The target is an ACT domain-containing protein from Actinomycetospora.

Target sequence: MTTLEPARTATPSTADVERAVNGPGRRPSRLPRPWTIVTTGGMPGVMTLASSLCELGYRVPDFSVDVHEGVSCSSVSCTVALTTGECSEFAEQLRLLPGVLSVEPY

Starting nanobody binder, numbered sequentially along the chain: QLQLVESGGGLVQAGGSMRLSCAASGFIANIFVGWHRQAPGKQRELVAKIHGGITYYDDSVKGRFTISRDNTKNTVYLQMNSLKVEDTAVYYCAALDIYGGGGNFYWGQGTQVTVSS

This is the structural model for those sequences.
Amino acid sequence: MTTLEPARTATPSTADVERAVNGPGRRPSRLPRPWTIVTTGGMPGVMTLASSLCELGYRVPDFSVDVHEGVSCSSVSCTVALTTGECSEFAEQLRLLPGVLSVEPY
Amino acid sequence: QLQLVESGGGLVQAGGSMRLSCAASGFIANIFVGWHRQAPGKQRELVAKIHGGITYYDDSVKGRFTISRDNTKNTVYLQMNSLKVEDTAVYYCAALDIYGGGGNFYWGQGTQVTVSS
């Protein structure tokens, strides 16, 4: 166990699902969780995001993108299989990527 | 496995300046690095990030903070100017290495920055 204890909170809307699935005597389950990610750089930025998700090893059953010519940002909607404990790290990892402006649970 | 050690924190008066350092135990040239902070009772938030020559800043620090990297020293810096009481937090360095196979995410232990009025 590291000495670093960052204060992390799971998204409140998912806490009830975690209790139902991960109650006493059960292992954490990865659930499909929807995310909205805003990127810059047009299609190249979207492709970098997609490539990064694959390299990081995330299971992404759904991935859709709304790219608009002449607009600096693209909106990516995806579903990622995660436990509640993984959600904060997932979001923090993606926020470090160049061209990612926001990562929010849907 | 990469280790990150932050230094340079301490007590400073509002309007002052401070530079934080994040020393890495290995090469950082091709990894994604950011500075985060966590104020008491608040969620940790990304403050600034750097990859290659490209930088991004949270709106709350734009124009006041500058992130930079010295690849020969494997160190990332955060220059903080015009500090405000609201900047009081533990500052953490984080790094994401996706090119080394399997993706690795690292945190430093943090350095306290306290800005007094």

All structures and binding effects described here are computed predictions, not measurements.

## Step 1: A94Y

Which is predicted to bind more tightly, the A94Y variant or its parent sequence, the starting nanobody? The parent sequence, by a wide margin. Binder A94, in CDR3, only grazes target L96, and with tyrosine there the complex has no reliable predicted structure. There is probably too little room for a ring.

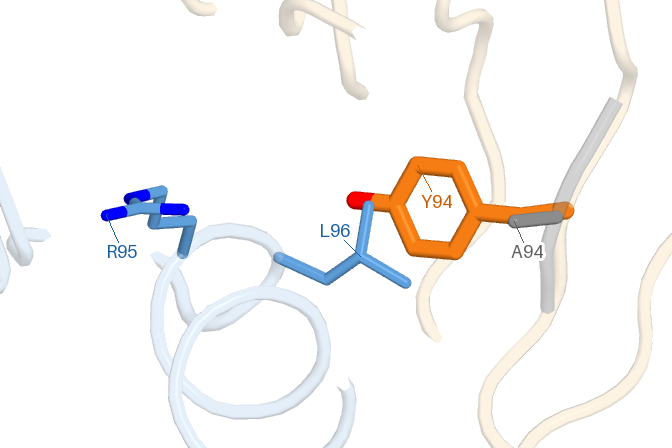
A94Y is overlaid on the parent's pose, with the old side chain in gray, the new one in orange and target R95 and L96 in blue. Throughout, dashed lines are the polar contacts of just the one model drawn; the text goes by what most predictions agree on, which may be fewer bonds.

## Step 2: F32L

Is it true that F32L would impair recognition of the target? Yes, predicted recognition is badly impaired. Binder F32, in CDR1, rests against target L96, L97 and P98, while the leucine variant finds no convincing placement. Leucine is also hydrophobic, so the breadth and flatness of the ring may be what this patch needs.

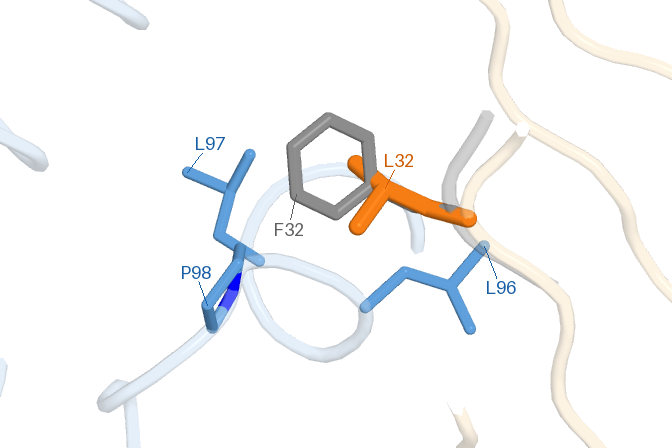
F32L is shown beside target L96, L97 and P98.

## Step 3: Y56N

Does Y56N hurt binding? Yes, it is predicted to. Binder Y56, in CDR2, lies against target L101. With asparagine, the binder's position becomes uncertain. The short polar side chain plausibly gives up that nonpolar contact without reaching another partner.

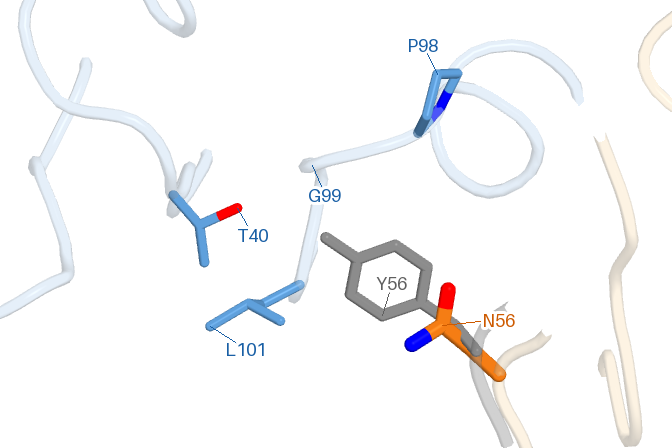
Y56N is shown with target T40, P98, G99 and L101.

## Step 4: F105Y

Does F105Y improve binding to the target? No, it makes modelled binding far worse. Binder F105, in CDR3, lies along a target helix at E89, E92, Q93 and L96, and the tyrosine variant has no dependable fit. The only addition is a hydroxyl, which may crowd the helix or be buried without a good hydrogen-bond partner.

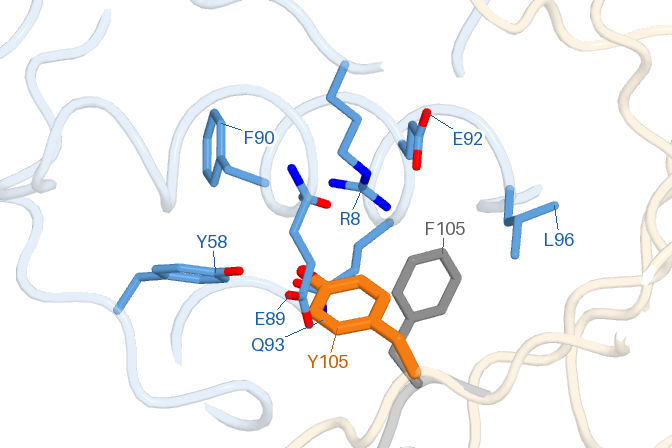
F105Y is overlaid on the parent's pose, among target residues including E89, E92, Q93 and L96.

## Step 5: I98Q

If the binder carried I98Q, would its binding get stronger? No, it is expected to weaken sharply. Binder I98, in CDR3, sits against target S52 and L56, and with glutamine no clear binding arrangement emerges. A polar amide is probably a poor replacement for branched hydrocarbon next to the target's leucine.

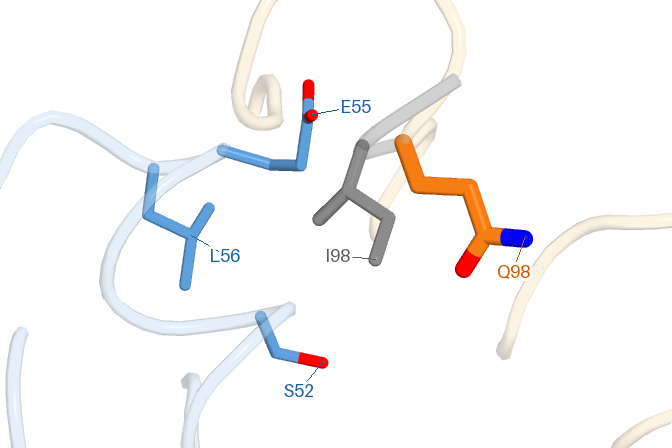
I98Q is overlaid on the parent's pose near target S52, E55 and L56.

## Step 6: H51V

What does H51V do to affinity for the target? It greatly lowers predicted affinity. Binder H51, in CDR2, only brushes target P98, yet the valine variant cannot be placed with confidence. So light a contact does not explain so large a loss.

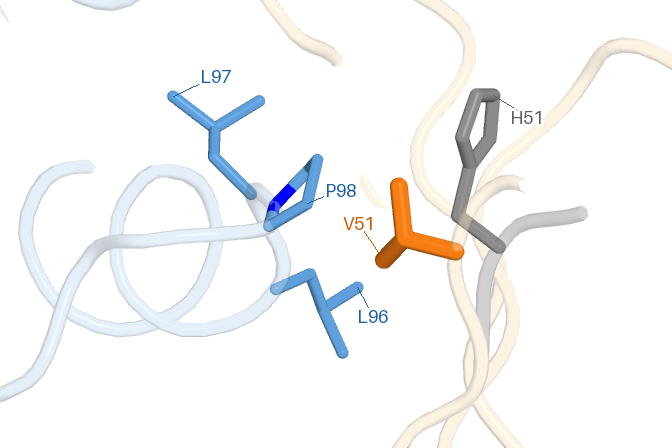
H51V is overlaid on the parent's pose near target L96, L97 and P98.

## Step 7: Y56E

Which is predicted to bind more tightly, the Y56E variant or the parent sequence? The variant, by a wide margin. Where the binder's tyrosine leans on target L101, glutamate settles against target P98 and hydrogen-bonds to the backbone of target G99. Binder H51 also comes to rest on target P98.

A carboxylate is a good acceptor for an exposed backbone NH in a loop. Glutamate may have the reach and charge for this that the shorter, neutral asparagine lacks. Y56E is carried forward into the parent sequence.

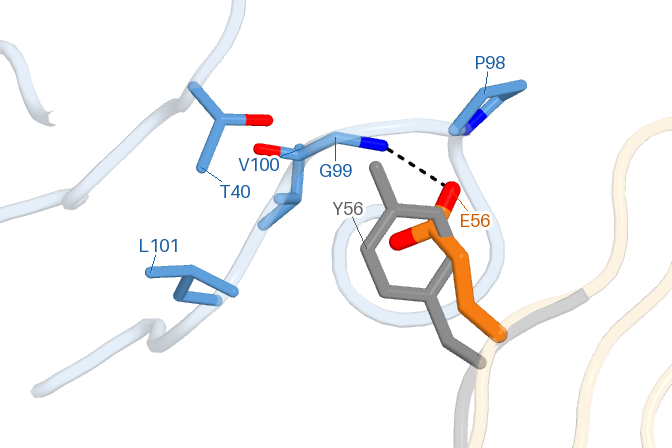
Y56E is shown with target T40, P98, G99, V100 and L101.

## Step 8: K49W

Is it true that K49W would impair recognition? Yes, the predicted damage is severe. Binder K49, in CDR2, hydrogen-bonds to the backbone of target R95, L97 and V100 and lies against target L96 and L97. The tryptophan variant has no well-defined bound position.

Lysine's flexible chain and ammonium tip suit the backbone carbonyls left exposed where a helix ends. A rigid, bulky indole is unlikely to reproduce that arrangement.

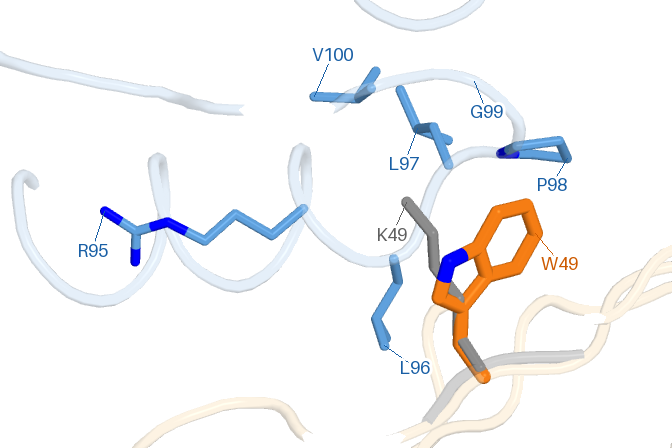
K49W is overlaid on the parent's pose beside target residues R95 through V100.

## Step 9: A94W

Does A94W hurt binding? Yes, computed binding is far worse. The binder's alanine makes only glancing contact with target L96, and tryptophan leaves the complex unresolved. Together with A94Y, this suggests that the position cannot hold a large aromatic side chain.

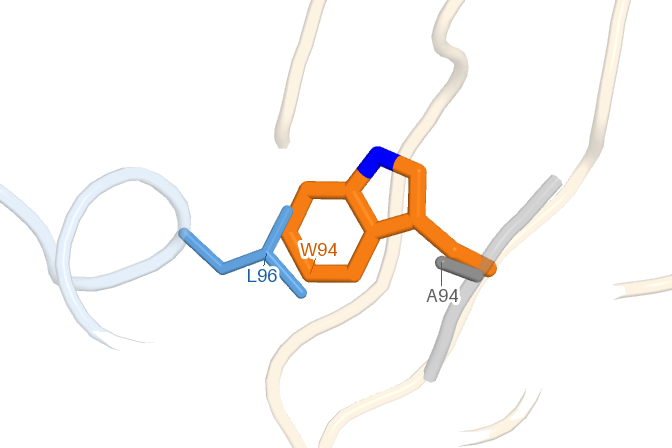
A94W is overlaid on the parent's pose next to target L96.

## Step 10: L96N

Does the binder swap L96N improve binding? No, predicted binding is much worse. The binder's own L96, in CDR3, nestles against target L56 and Q93, whereas the asparagine variant has no trustworthy placement. The two side chains are similar in size, so the loss of hydrophobic character is the likely cause.

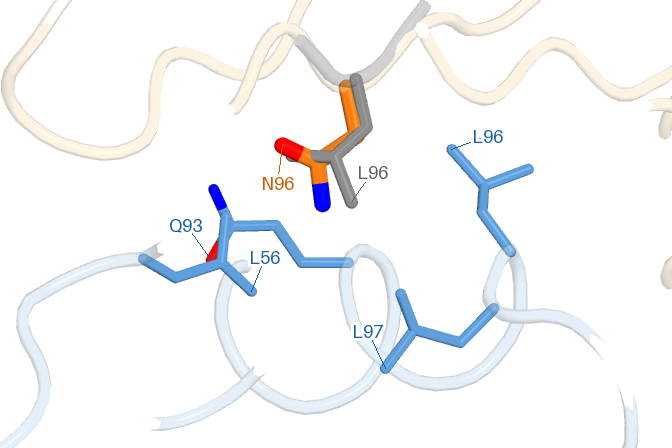
Binder L96N is shown with target L56, Q93, L96 and L97.

## Step 11: F105K

If the binder carried F105K, would its binding get stronger? No, it is predicted to become far weaker. The binder's ring covers target E89, E92, Q93 and L96, and lysine yields no credible complex. Although the glutamates might seem to invite a positive charge, this spot appears to need nonpolar contact with the carbon portions of those side chains.

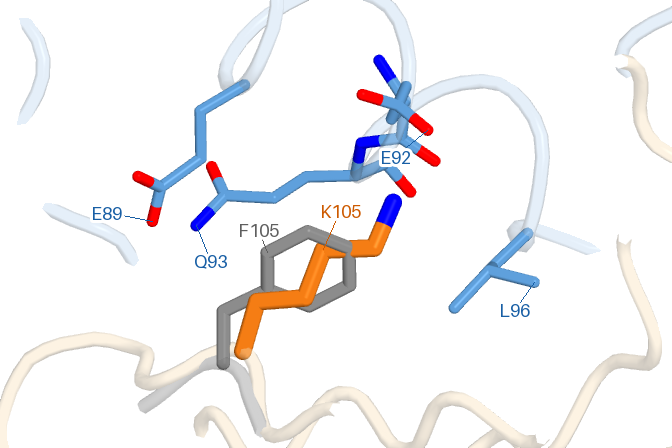
F105K is overlaid on the parent's pose against target E89, E92, Q93 and L96.

## Step 12: F105L

What does F105L do to affinity? It leaves predicted affinity about the same. Leucine keeps the contacts with target E89 and Q93 but loses those with target E92 and L96. A smaller hydrophobic side chain therefore seems sufficient, and the ring is dispensable. With no clear gain, the parent sequence keeps F105.

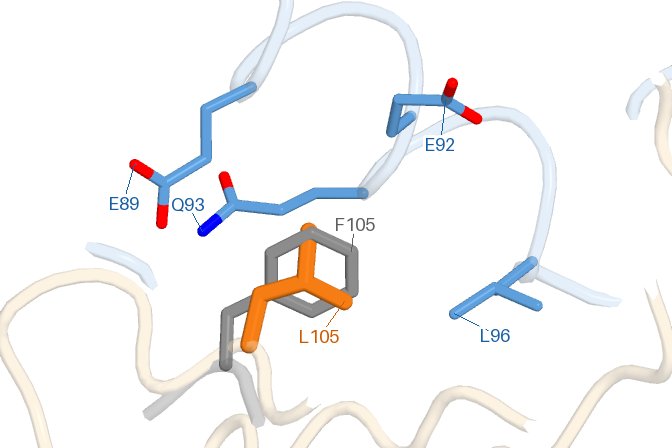
F105L is shown with target E89, E92, Q93 and L96.

## Step 13: L96Y

Which is predicted to bind more tightly, the binder with L96Y or the parent sequence? The parent sequence, by far. Leucine fits against target L56 and Q93, but with tyrosine the binding geometry is uncertain. Taken with L96N, this points to a snug site that suits a medium-sized, nonpolar side chain.

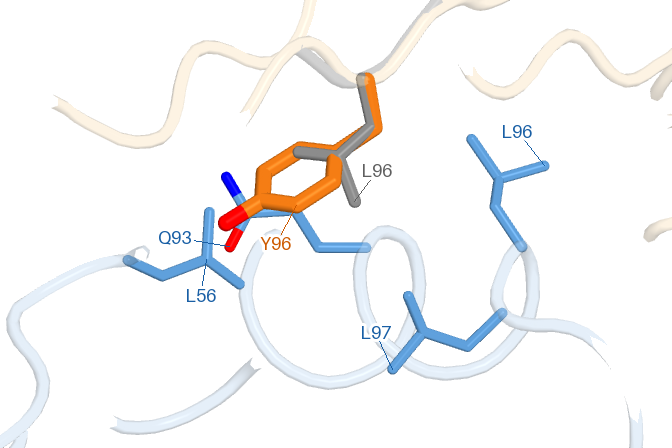
Binder L96Y is overlaid on the parent's pose near target L56, Q93, L96 and L97.

## Step 14: D97E

Is it true that D97E would impair recognition? No, recognition is predicted to improve. Neither aspartate nor glutamate at this CDR3 position holds a lasting contact with the target, but the contacts around it change. The backbone of binder G101 gains a hydrogen bond to that of target E55, and the backbone of binder G102 bonds to that of target E55 and L56. Meanwhile, binder K49 loses its packing against target L97, binder I98 against target S52, and binder Y99 against target E55.

The longer side chain may shift the CDR3 loop so that its glycines can pair with the target backbone, outweighing the lost packing. D97E joins Y56E in the parent sequence.

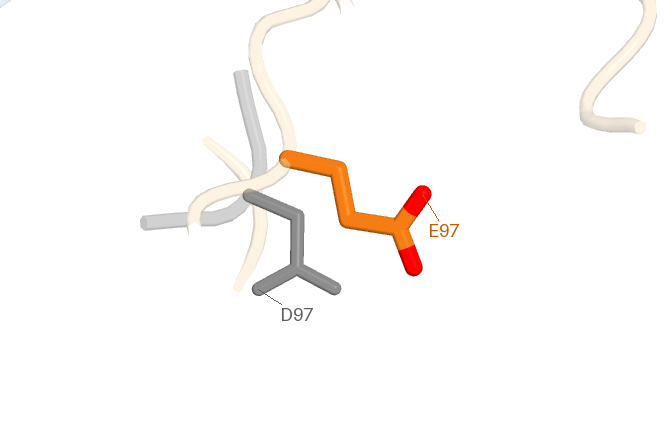
D97E is shown with no target residue near enough to be drawn.

## Step 15: E56H

Does E56H hurt binding? Yes, modelled binding weakens. Histidine gives up glutamate's contact with target P98 and its hydrogen bond to target G99, and leans on target L101 as the original tyrosine does. Binder L46 also loses contact with target L96. This supports the idea that glutamate's hold on the loop is worth more than a ring against target L101, and E56 stays.

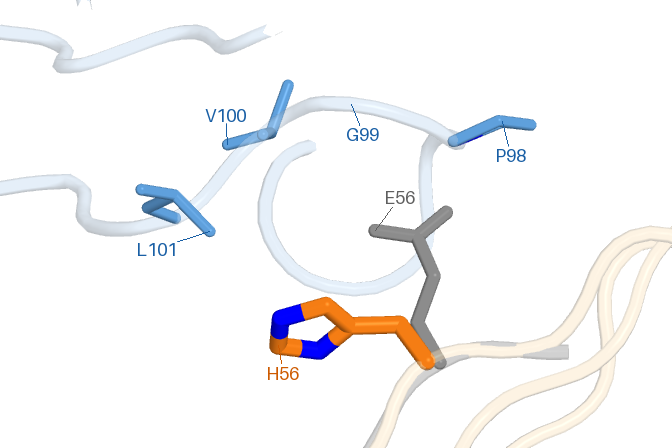
E56H is shown with target P98, G99, V100 and L101.

## Step 16: F32Y

Does F32Y improve binding? No, it is predicted to be roughly neutral. Tyrosine meets target L97 and P98 just as phenylalanine does in the parent sequence, although binder L46 slips off target L96. Set beside F32L, this suggests that the ring matters and an added hydroxyl is tolerated. The parent sequence keeps F32.

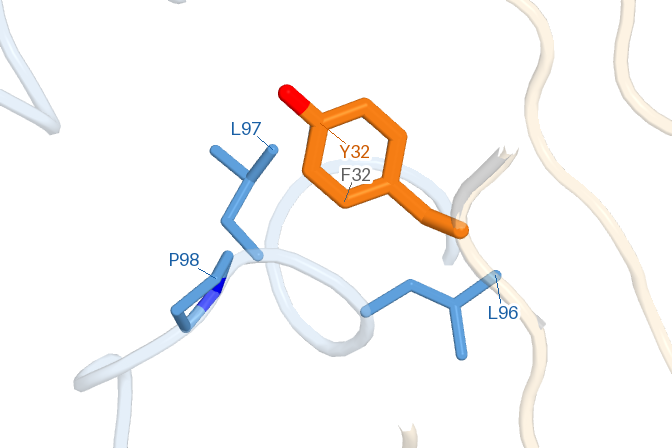
F32Y is shown beside target L96, L97 and P98.

## Step 17: F105R

If the binder carried F105R, would its binding get stronger? No, it is expected to weaken greatly. Phenylalanine spans target E89, E92, Q93 and L96, while arginine leaves the binder without a reliable placement. As with lysine, any attraction to the glutamates apparently fails to make up for the lost hydrophobic contact.

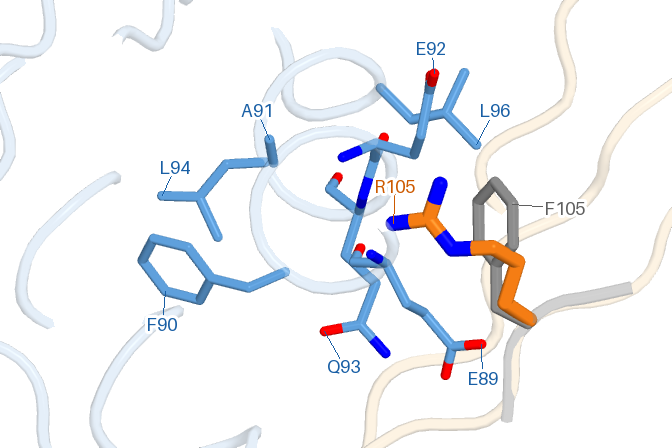
F105R is overlaid on the parent's pose, among target residues including E89, E92, Q93 and L96.

## The best design and what the target favors

The best design in this series carries Y56E+D97E. It is predicted to bind far better than the starting nanobody, and its interface is modelled with confidence.

Final sequence: QLQLVESGGGLVQAGGSMRLSCAASGFIANIFVGWHRQAPGKQRELVAKIHGGITEYDDSVKGRFTISRDNTKNTVYLQMNSLKVEDTAVYYCAALEIYGGGGNFYWGQGTQVTVSS

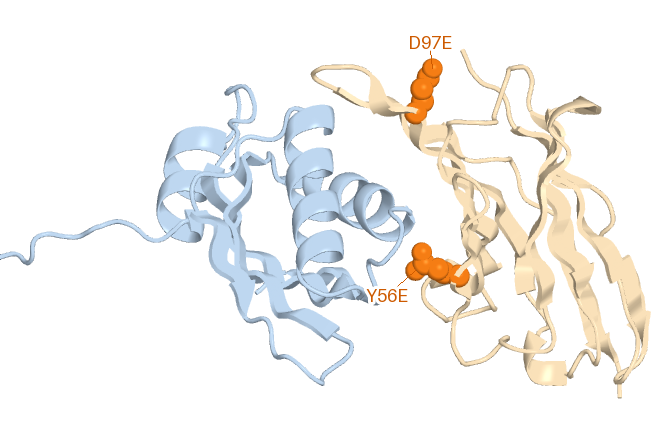
The whole final complex is shown with the target in pale blue, the binder in pale orange and the side chains of Y56E+D97E as orange spheres.

The predictions favor a binder that combines close nonpolar contact with hydrogen bonds to the target's backbone. Along the target stretch from R95 to V100, they favor lysine at binder position 49 and glutamate at 56 as backbone partners, with phenylalanine or tyrosine at 32 covering target L97 and P98.

Against the target helices, they favor hydrophobic side chains in the binder's CDR3: leucine at 96, isoleucine at 98, and phenylalanine or leucine at 105. Glutamate at binder position 97 seems to help indirectly, by letting binder G101 and G102 bond to the backbone around target E55 and L56. In the binder's framework, R44 forms a salt bridge with target E92, W107 rests on that same residue, and L46 meets target R95 and L96, though no swap tests these positions.

On the binder, the predictions argue against large aromatics at 94, tryptophan at 49, leucine at 32, valine at 51, and asparagine, histidine or tyrosine in place of E56. They also disfavor amides at 96 and 98, tyrosine at 96 or 105, and a positive charge at 105, despite the acidic target residues nearby.